Mutations in a minibinder against a Bradyrhizobium DUF3617 family protein

The target is a DUF3617 family protein from Bradyrhizobium, possibly a single domain of it: MWRVAIIFCLSTVGAAADELPRNLLLKCEGKLTIIINPPTVESLTPRNFDTTLSLRDGELTDTGSAFLNTGNCELKNGVVVCSGKAVYASTVDSGSESRVMKSYINRETGEYNFFMETTRYAGRNATGKKSEGMKYMRNGICRSISKPVF

The starting minibinder is: MTESLEFTRREALRFAKALGDKLFLQAVEKYLEKSDSEEPFVVEVESVDKGGGLVEPTKVTFYKDGKEVFRMTKEDAQ

Computed backbone of the complex, before any changes:
């Protein structure tokens, strides 16, 4: 019944192509770069990453990250753009830390770019003198993967 | 949530200090007290999502040549 298939395809394809996917699993891999500053800028030994990202109801999570992995997402010109921020009390001194993240996932090419920057502060709630910071960056390729059958 | 990173002694200490997590820093410092090796090792970090963008390490495990050689959990810290 080609008549039914045409109607079905028009309705389904149009909606999926123009909106942020509600439920998506992505397998991503590439290069991980870690840069620490201060006291001097140091780029750690280049390394790889391999992870699974879950985009669910506009929120991106990363099961392969032990640090900051939650971000709220929107679709901008075929790119899924996710961002997140957190400020929390230090567990090693009386200061605080801010963490900012940004993720870019190109739906057409699969290109993935993740940036997280941490900044440590002498005071509470991200006040006072800044000190150590870290940039944690992932650059690679993602592809959509099938969900478990059940 | 679990992440594994390969480090040299210097890299692990610099990363731990920049990260600012008590458990991770204590685990690295304790491991480096017990080992004089300059060879790279792998650190596996297991964390829980506390909500609001906060992710908290709860277990840190050290591997050399694919074998676990040291571990510290939140229960072990302090």

All structures and outcomes here are computed predictions, and none has been checked by experiment.

The first variant puts aspartate in place of the binder's Glu11, a first-helix residue that rests on target Leu44, hydrogen bonds to Thr45 and forms a salt bridge with Arg47. The predicted outcome for engagement of the target is a loss, and the starting design remains the incumbent. Aspartate keeps the Leu44 and Thr45 contacts but drops the salt bridge, probably because it is a carbon too short.

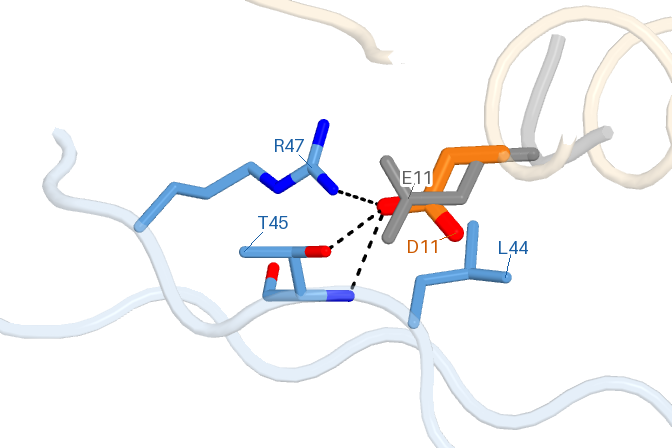
Aspartate in place of Glu11 near target Leu44, Thr45 and Arg47, with the old side chain gray, the new one orange and target residues blue. Dashes in these pictures mark polar contacts in a single prediction; only those that persist from model to model count as bonds in the text.

Alanine goes in place of the binder's Gly20, in the loop after that helix, whose backbone hydrogen bonds to target Thr91. In a word, the prediction is worse, and by far. No reliable bound arrangement emerges. The turn may need a backbone shape that glycine adopts easily, or may lack room for a methyl group.

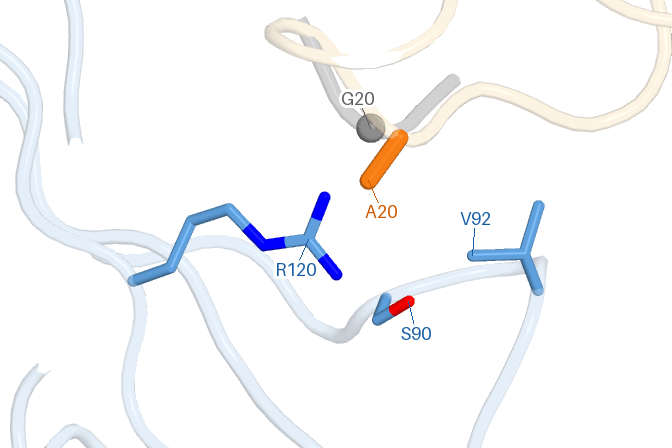
Alanine in place of Gly20, with target Ser90, Val92 and Arg120.

Next is serine in place of Leu5, which lies on the binder's first strand against target Phe67. Predicted binding is severely impaired. Serine hydrogen bonds to target Arg47, but both it and the binder's Glu3 lose touch with Phe67. A polar bond seems a poor exchange for covering an aromatic ring.

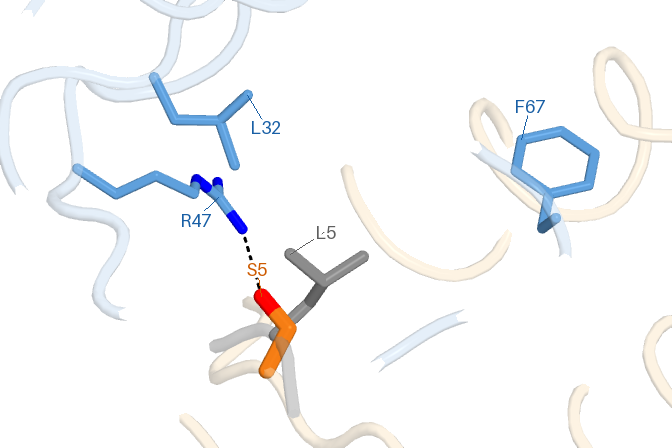
Serine in place of Leu5, with target Leu32, Arg47 and Phe67.

Lysine in place of Leu19 alters another binder contact with target Phe67, this one from the first helix. The predicted outcome is a large loss. The complex cannot be modelled with confidence, plausibly because a positive charge now sits between the greasy Phe67 and Met134 and near Arg99 of the target.

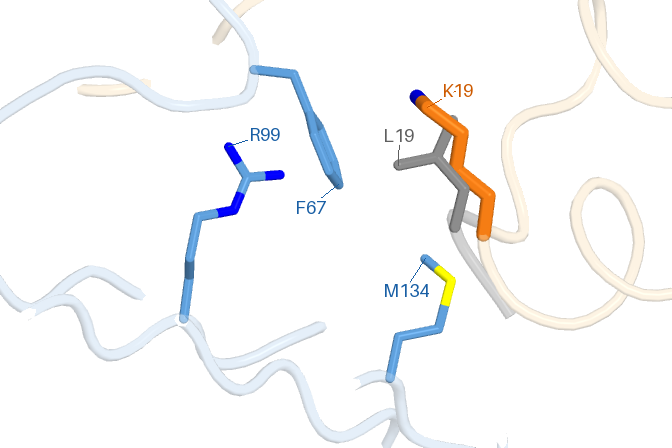
Lysine in place of Leu19, with target Phe67, Arg99 and Met134.

One variant combines phenylalanine in place of Leu5, the binder strand residue on target Phe67, with glutamate in place of Arg10, a helix residue salt-bridged to target Glu42. The prediction, in a word, is neutral, so the incumbent stays. Phenylalanine holds Phe67 and adds target Tyr136, while glutamate finds no lasting partner. Either both mutations are tolerated, or a gain offsets a loss.

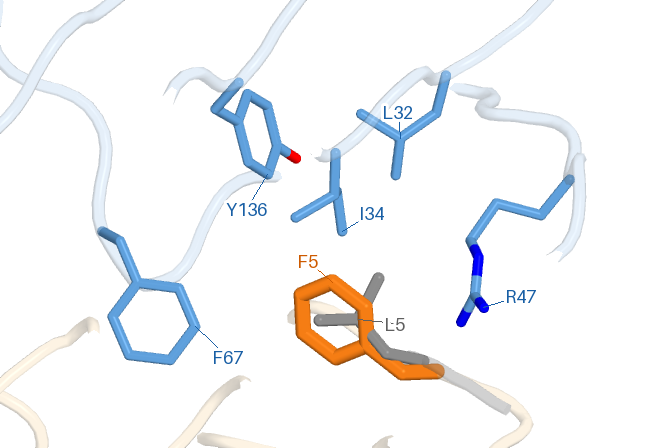
Phenylalanine in place of Leu5, with target Leu32, Ile34, Arg47, Phe67 and Tyr136.

Serine in place of Leu19, the helix contact with target Phe67, comes with tryptophan in place of Ser47, which sits on the binder's second strand against target Ala66 and hydrogen bonds to its backbone. Modelled binding is impaired. Ser19 only grazes target Glu97, Arg120 and Met134, and Trp47 reaches Ala66 and Phe67 without the hydrogen bond. Either sacrifice could be responsible.

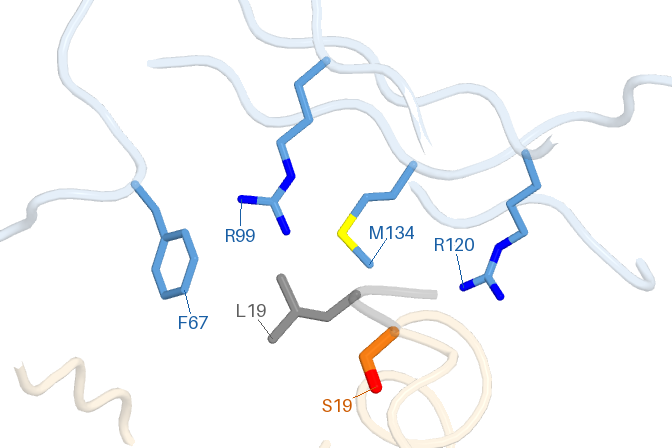
Serine in place of Leu19, with target Phe67, Arg99, Arg120 and Met134.

Methionine in place of Glu11 is paired with leucine in place of Phe15. In the incumbent, the glutamate engages target Leu44, Thr45 and Arg47, and the phenylalanine lies against target Ile34, Leu44, Phe67 and Met134. The computed outcome for engagement is a heavy loss, with no trustworthy placement of the binder. Removing a polar anchor while shrinking a hydrophobic one probably weakens the helix's hold, though their shares cannot be separated.

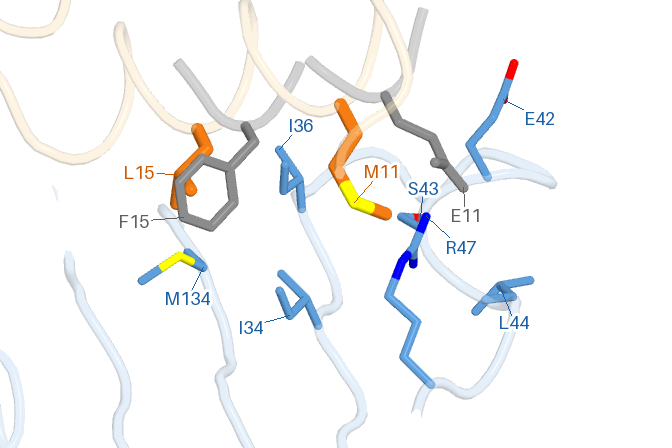
Methionine in place of Glu11 and leucine in place of Phe15, with target residues including Ile34, Leu44, Arg47 and Met134.

On the binder's third strand, arginine goes in place of Leu54, which touches target Tyr88, and proline in place of Val55, which touches target Ala66, Phe67 and Leu68. The one-word prediction is better, and this variant becomes the incumbent. Arg54 keeps Tyr88 and adds a salt bridge to target Glu97, although it also lies against the like-charged Arg99. Pro55 keeps valine's partners. Elsewhere, binder Arg14 gains a hydrogen bond to target Thr40, and binder Lys17 meets target Glu132. The salt bridge and a stiffer backbone may both contribute.

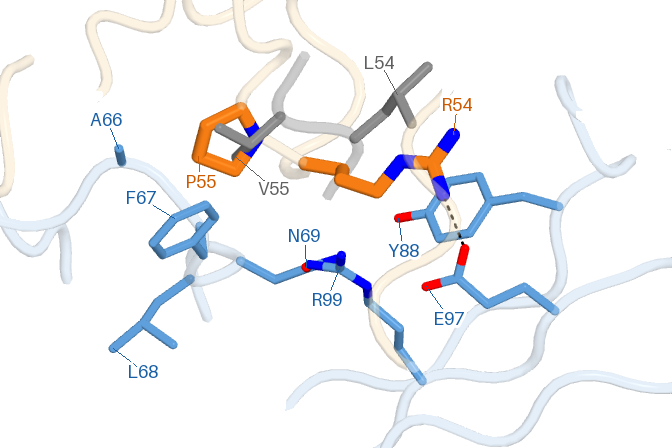
Arginine in place of Leu54 and proline in place of Val55, with target Ala66, Phe67, Leu68, Tyr88, Glu97 and Arg99.

Methionine in place of Phe7, a binder strand residue that brushes target Leu44 and Arg47, accompanies asparagine in place of Ser47, the hydrogen-bond partner of target Ala66. Predicted binding is badly impaired, and no dependable complex results. Asparagine may fit poorly beside Ala66, or the phenylalanine may support the binder's own fold.

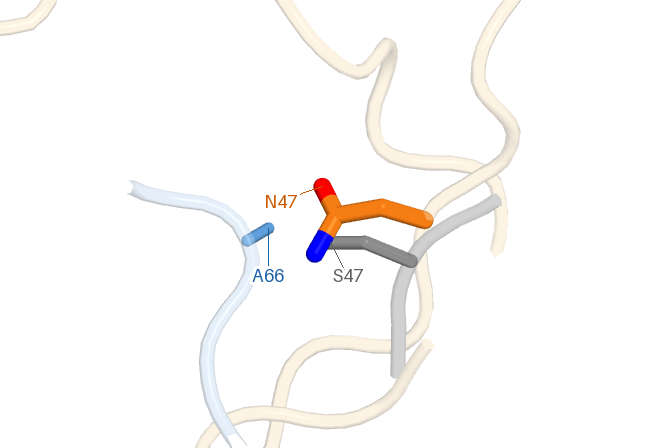
Asparagine in place of Ser47, with target Ala66.

Leucine in place of the binder's Pro55 changes the side chain facing target Ala66, Phe67 and Leu68. The predicted outcome is a loss. Leucine touches the same residues, but the salt bridge from binder Arg54 to target Glu97 disappears, as do hydrogen bonds from the first helix to target Thr40 and Arg120. Proline's compact, rigid ring may help seat its neighbor and the binder as a whole.

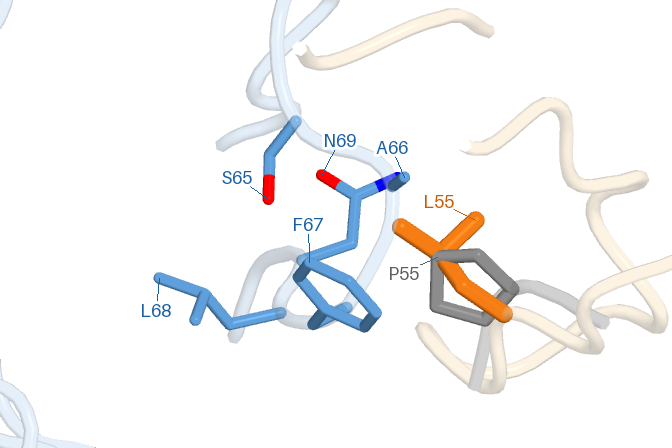
Leucine in place of Pro55, with target Ser65 through Asn69.

Isoleucine goes in place of both Leu25, which skims target Val92 from the binder's second helix, and Ser47, which bonds to the backbone of target Ala66. Summed up, the prediction is much worse. Ile25 still skims Val92, and Ile47 touches Ala66 and Phe67 but cannot supply the hydrogen bond. That bond is a reasonable suspect, though a branched residue could also disturb the helix at position 25.

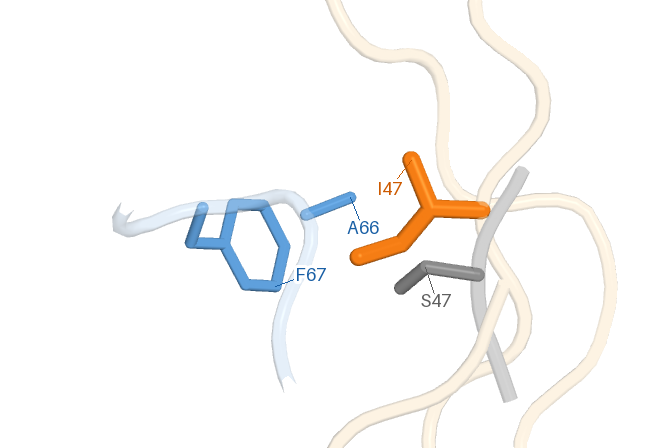
Isoleucine in place of Ser47, with target Ala66 and Phe67.

Lysine goes in place of Thr2, near the binder's amino terminus and in faint contact with target Gly64. Predicted binding is preserved, and the incumbent is kept. Lysine only brushes target Thr63 through Ala66, so this side chain appears to contribute little.

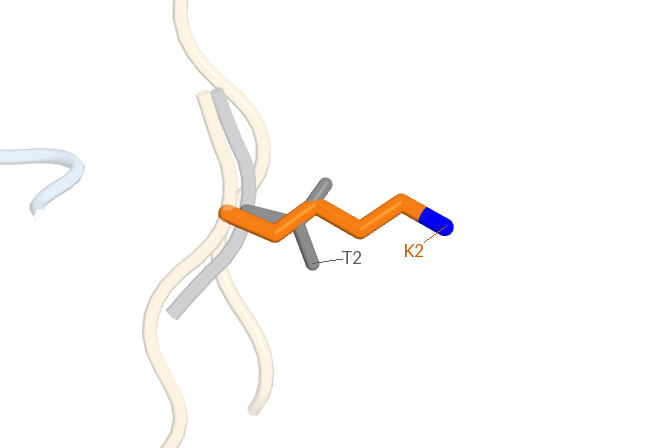
Lysine in place of Thr2, with no target residue near enough to draw.

Threonine goes in place of Ala18, a binder helix residue in light contact with target Ile36, Thr118, Arg120 and Glu132 through Met134. The modelled outcome for engagement is a large loss. Threonine presses on Gly133 and Met134, while binder Arg10, Arg14 and Lys17 lose contacts with target Glu42, Thr40 and Glu132 respectively. The extra bulk likely nudges the helix out of a close fit.

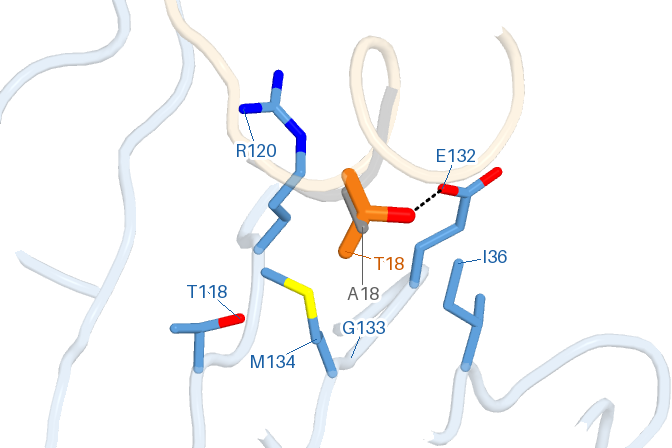
Threonine in place of Ala18, with target Ile36, Thr118, Arg120, Glu132, Gly133 and Met134.

Glutamine goes in place of both Arg14 and Arg54 of the binder. The former lies on target Ile36, hydrogen bonds to Thr40 and pairs with Glu42; the latter touches target Tyr88 and Arg99 and pairs with Glu97. In brief, the prediction is far worse. Gln14 merely grazes Ile36 and Glu42, and Gln54 retains only Tyr88. The vanished salt bridges are a likely cause, without either being singled out.

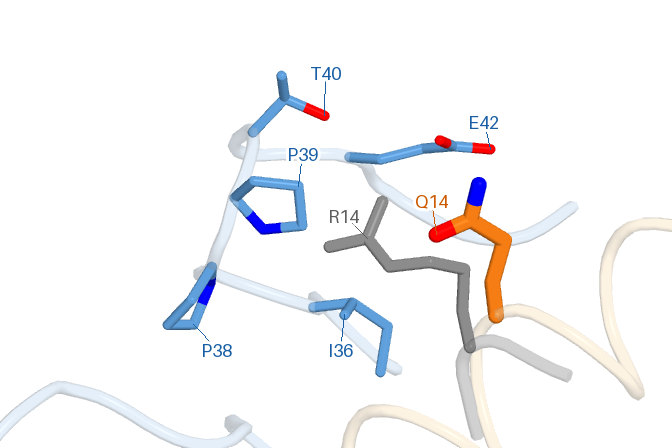
Glutamine in place of Arg14, with target Ile36, Pro38, Pro39, Thr40 and Glu42.

Asparagine in place of Glu11, the binder's link to target Leu44, Thr45 and Arg47, joins methionine in place of Ser47, its partner for target Ala66. Computed binding is strongly impaired. Asn11 touches Glu42 and Leu44, and Met47 touches Ala66, but neither keeps its predecessor's polar bonds. The binder's first strand also loses hydrogen bonds to target Ala66 and Arg47, suggesting that the disruption spreads.

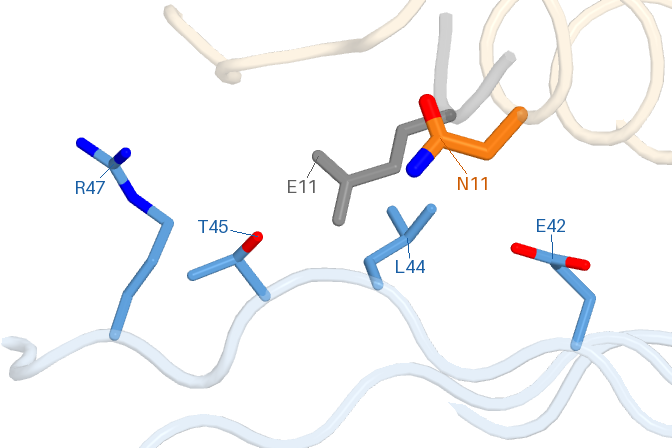
Asparagine in place of Glu11, with target Glu42, Leu44, Thr45 and Arg47.

Methionine in place of Phe7, at the fringe of target Leu44 and Arg47, is combined with lysine in place of Leu19, which touches target Phe67 and makes a backbone hydrogen bond to Arg120. The predicted outcome is a large loss, without a credible bound structure. Lysine did the same alone in the starting design, so it may be sufficient, and little is learned about Phe7.

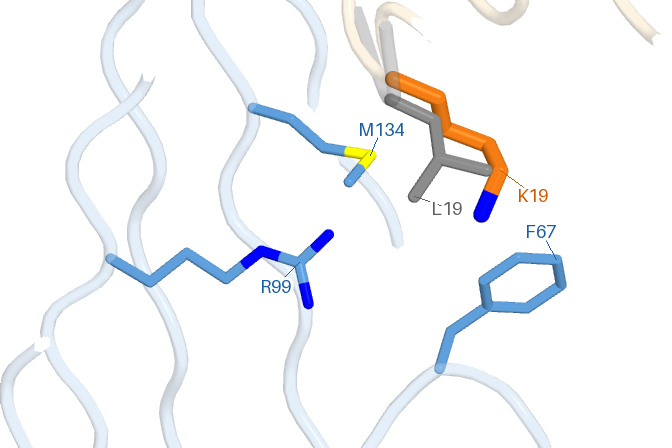
Lysine in place of Leu19, with target Phe67, Arg99 and Met134.

Isoleucine goes in place of the binder's Phe15, which in the incumbent meets target Ile34, Phe67 and Met134. The prediction comes down to worse, by a wide margin. Isoleucine leaves those partners for target Ile36 and Leu44. Being hydrophobic is apparently not enough, as the site seems to need the ring's reach and flat face.

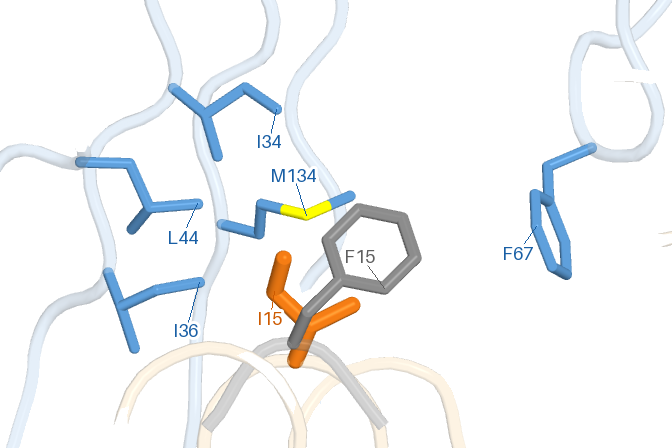
Isoleucine in place of Phe15, with target Ile34, Ile36, Leu44, Phe67 and Met134.

Tyrosine in place of Ala18, close to target Ile36, Gly133 and Met134, comes with valine in place of Leu25, the binder's slight contact with target Val92. Predicted binding is greatly impaired, and the binder finds no convincing position. Crowding at position 18 would agree with the threonine result, but valine may contribute too.

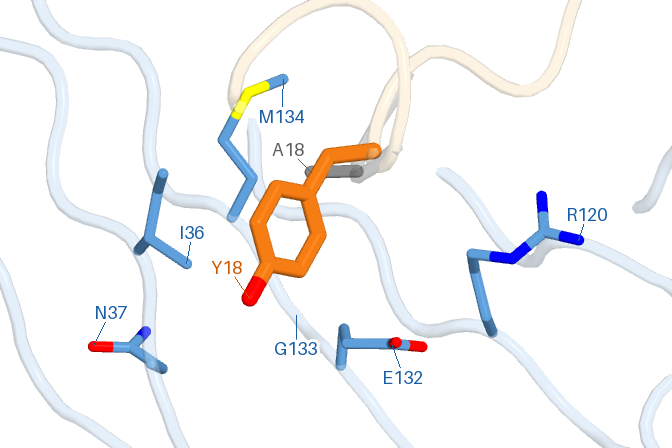
Tyrosine in place of Ala18, with target Ile36, Asn37, Arg120, Glu132, Gly133 and Met134.

Proline goes in place of Asp49, on the binder's second strand, which has no persistent contact with the target. The predicted outcome for engagement is an improvement, and this variant becomes the incumbent. Proline has no steady partner either, so its contacts do not explain the gain. It may stiffen the approach to the third strand.

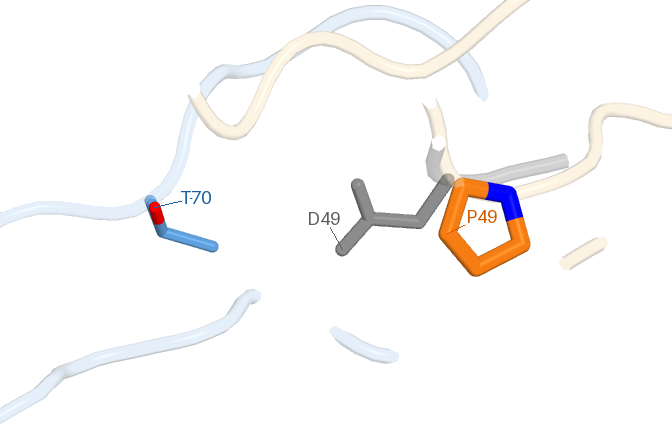
Proline in place of Asp49, with target Thr70.

The best design therefore carries proline in place of Asp49, arginine in place of Leu54 and proline in place of Val55. It is predicted to bind far better than the starting design, with a confidently modelled interface.

Its sequence is: MTESLEFTRREALRFAKALGDKLFLQAVEKYLEKSDSEEPFVVEVESVPKGGGRPEPTKVTFYKDGKEVFRMTKEDAQ

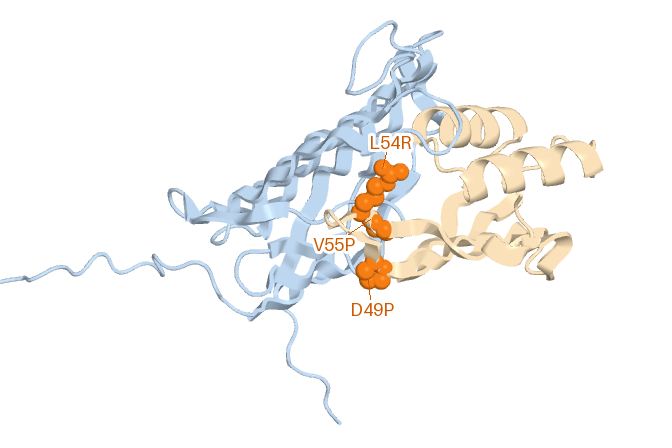
The final complex, with the target pale blue, the binder pale orange and the side chains that differ from the start as orange spheres.

The predictions favor a binder that surrounds target Phe67 with nonpolar side chains: phenylalanine at binder position 15, which also reaches target Ile34 and Met134, leucine at 19, leucine or possibly phenylalanine at 5, and proline at 55. Around this center they favor long charged residues, with binder Glu11 reaching target Thr45 and Arg47, Arg14 reaching Thr40 and Glu42, and Arg54 reaching Glu97. The evidence for those arginines comes from paired mutations.

They also favor small residues where the fit looks close, namely binder Ala18, Gly20 and probably Ser47. Every variant replacing that serine fares worse, although each carries another mutation. Proline is preferred at 49 despite making no steady contact, while position 2, and perhaps 10, offers some freedom. The changes to avoid are serine at 5, lysine at 19, a shorter acid at 11, loss of the ring at 15, added bulk at 18 or 20, and leucine at 55.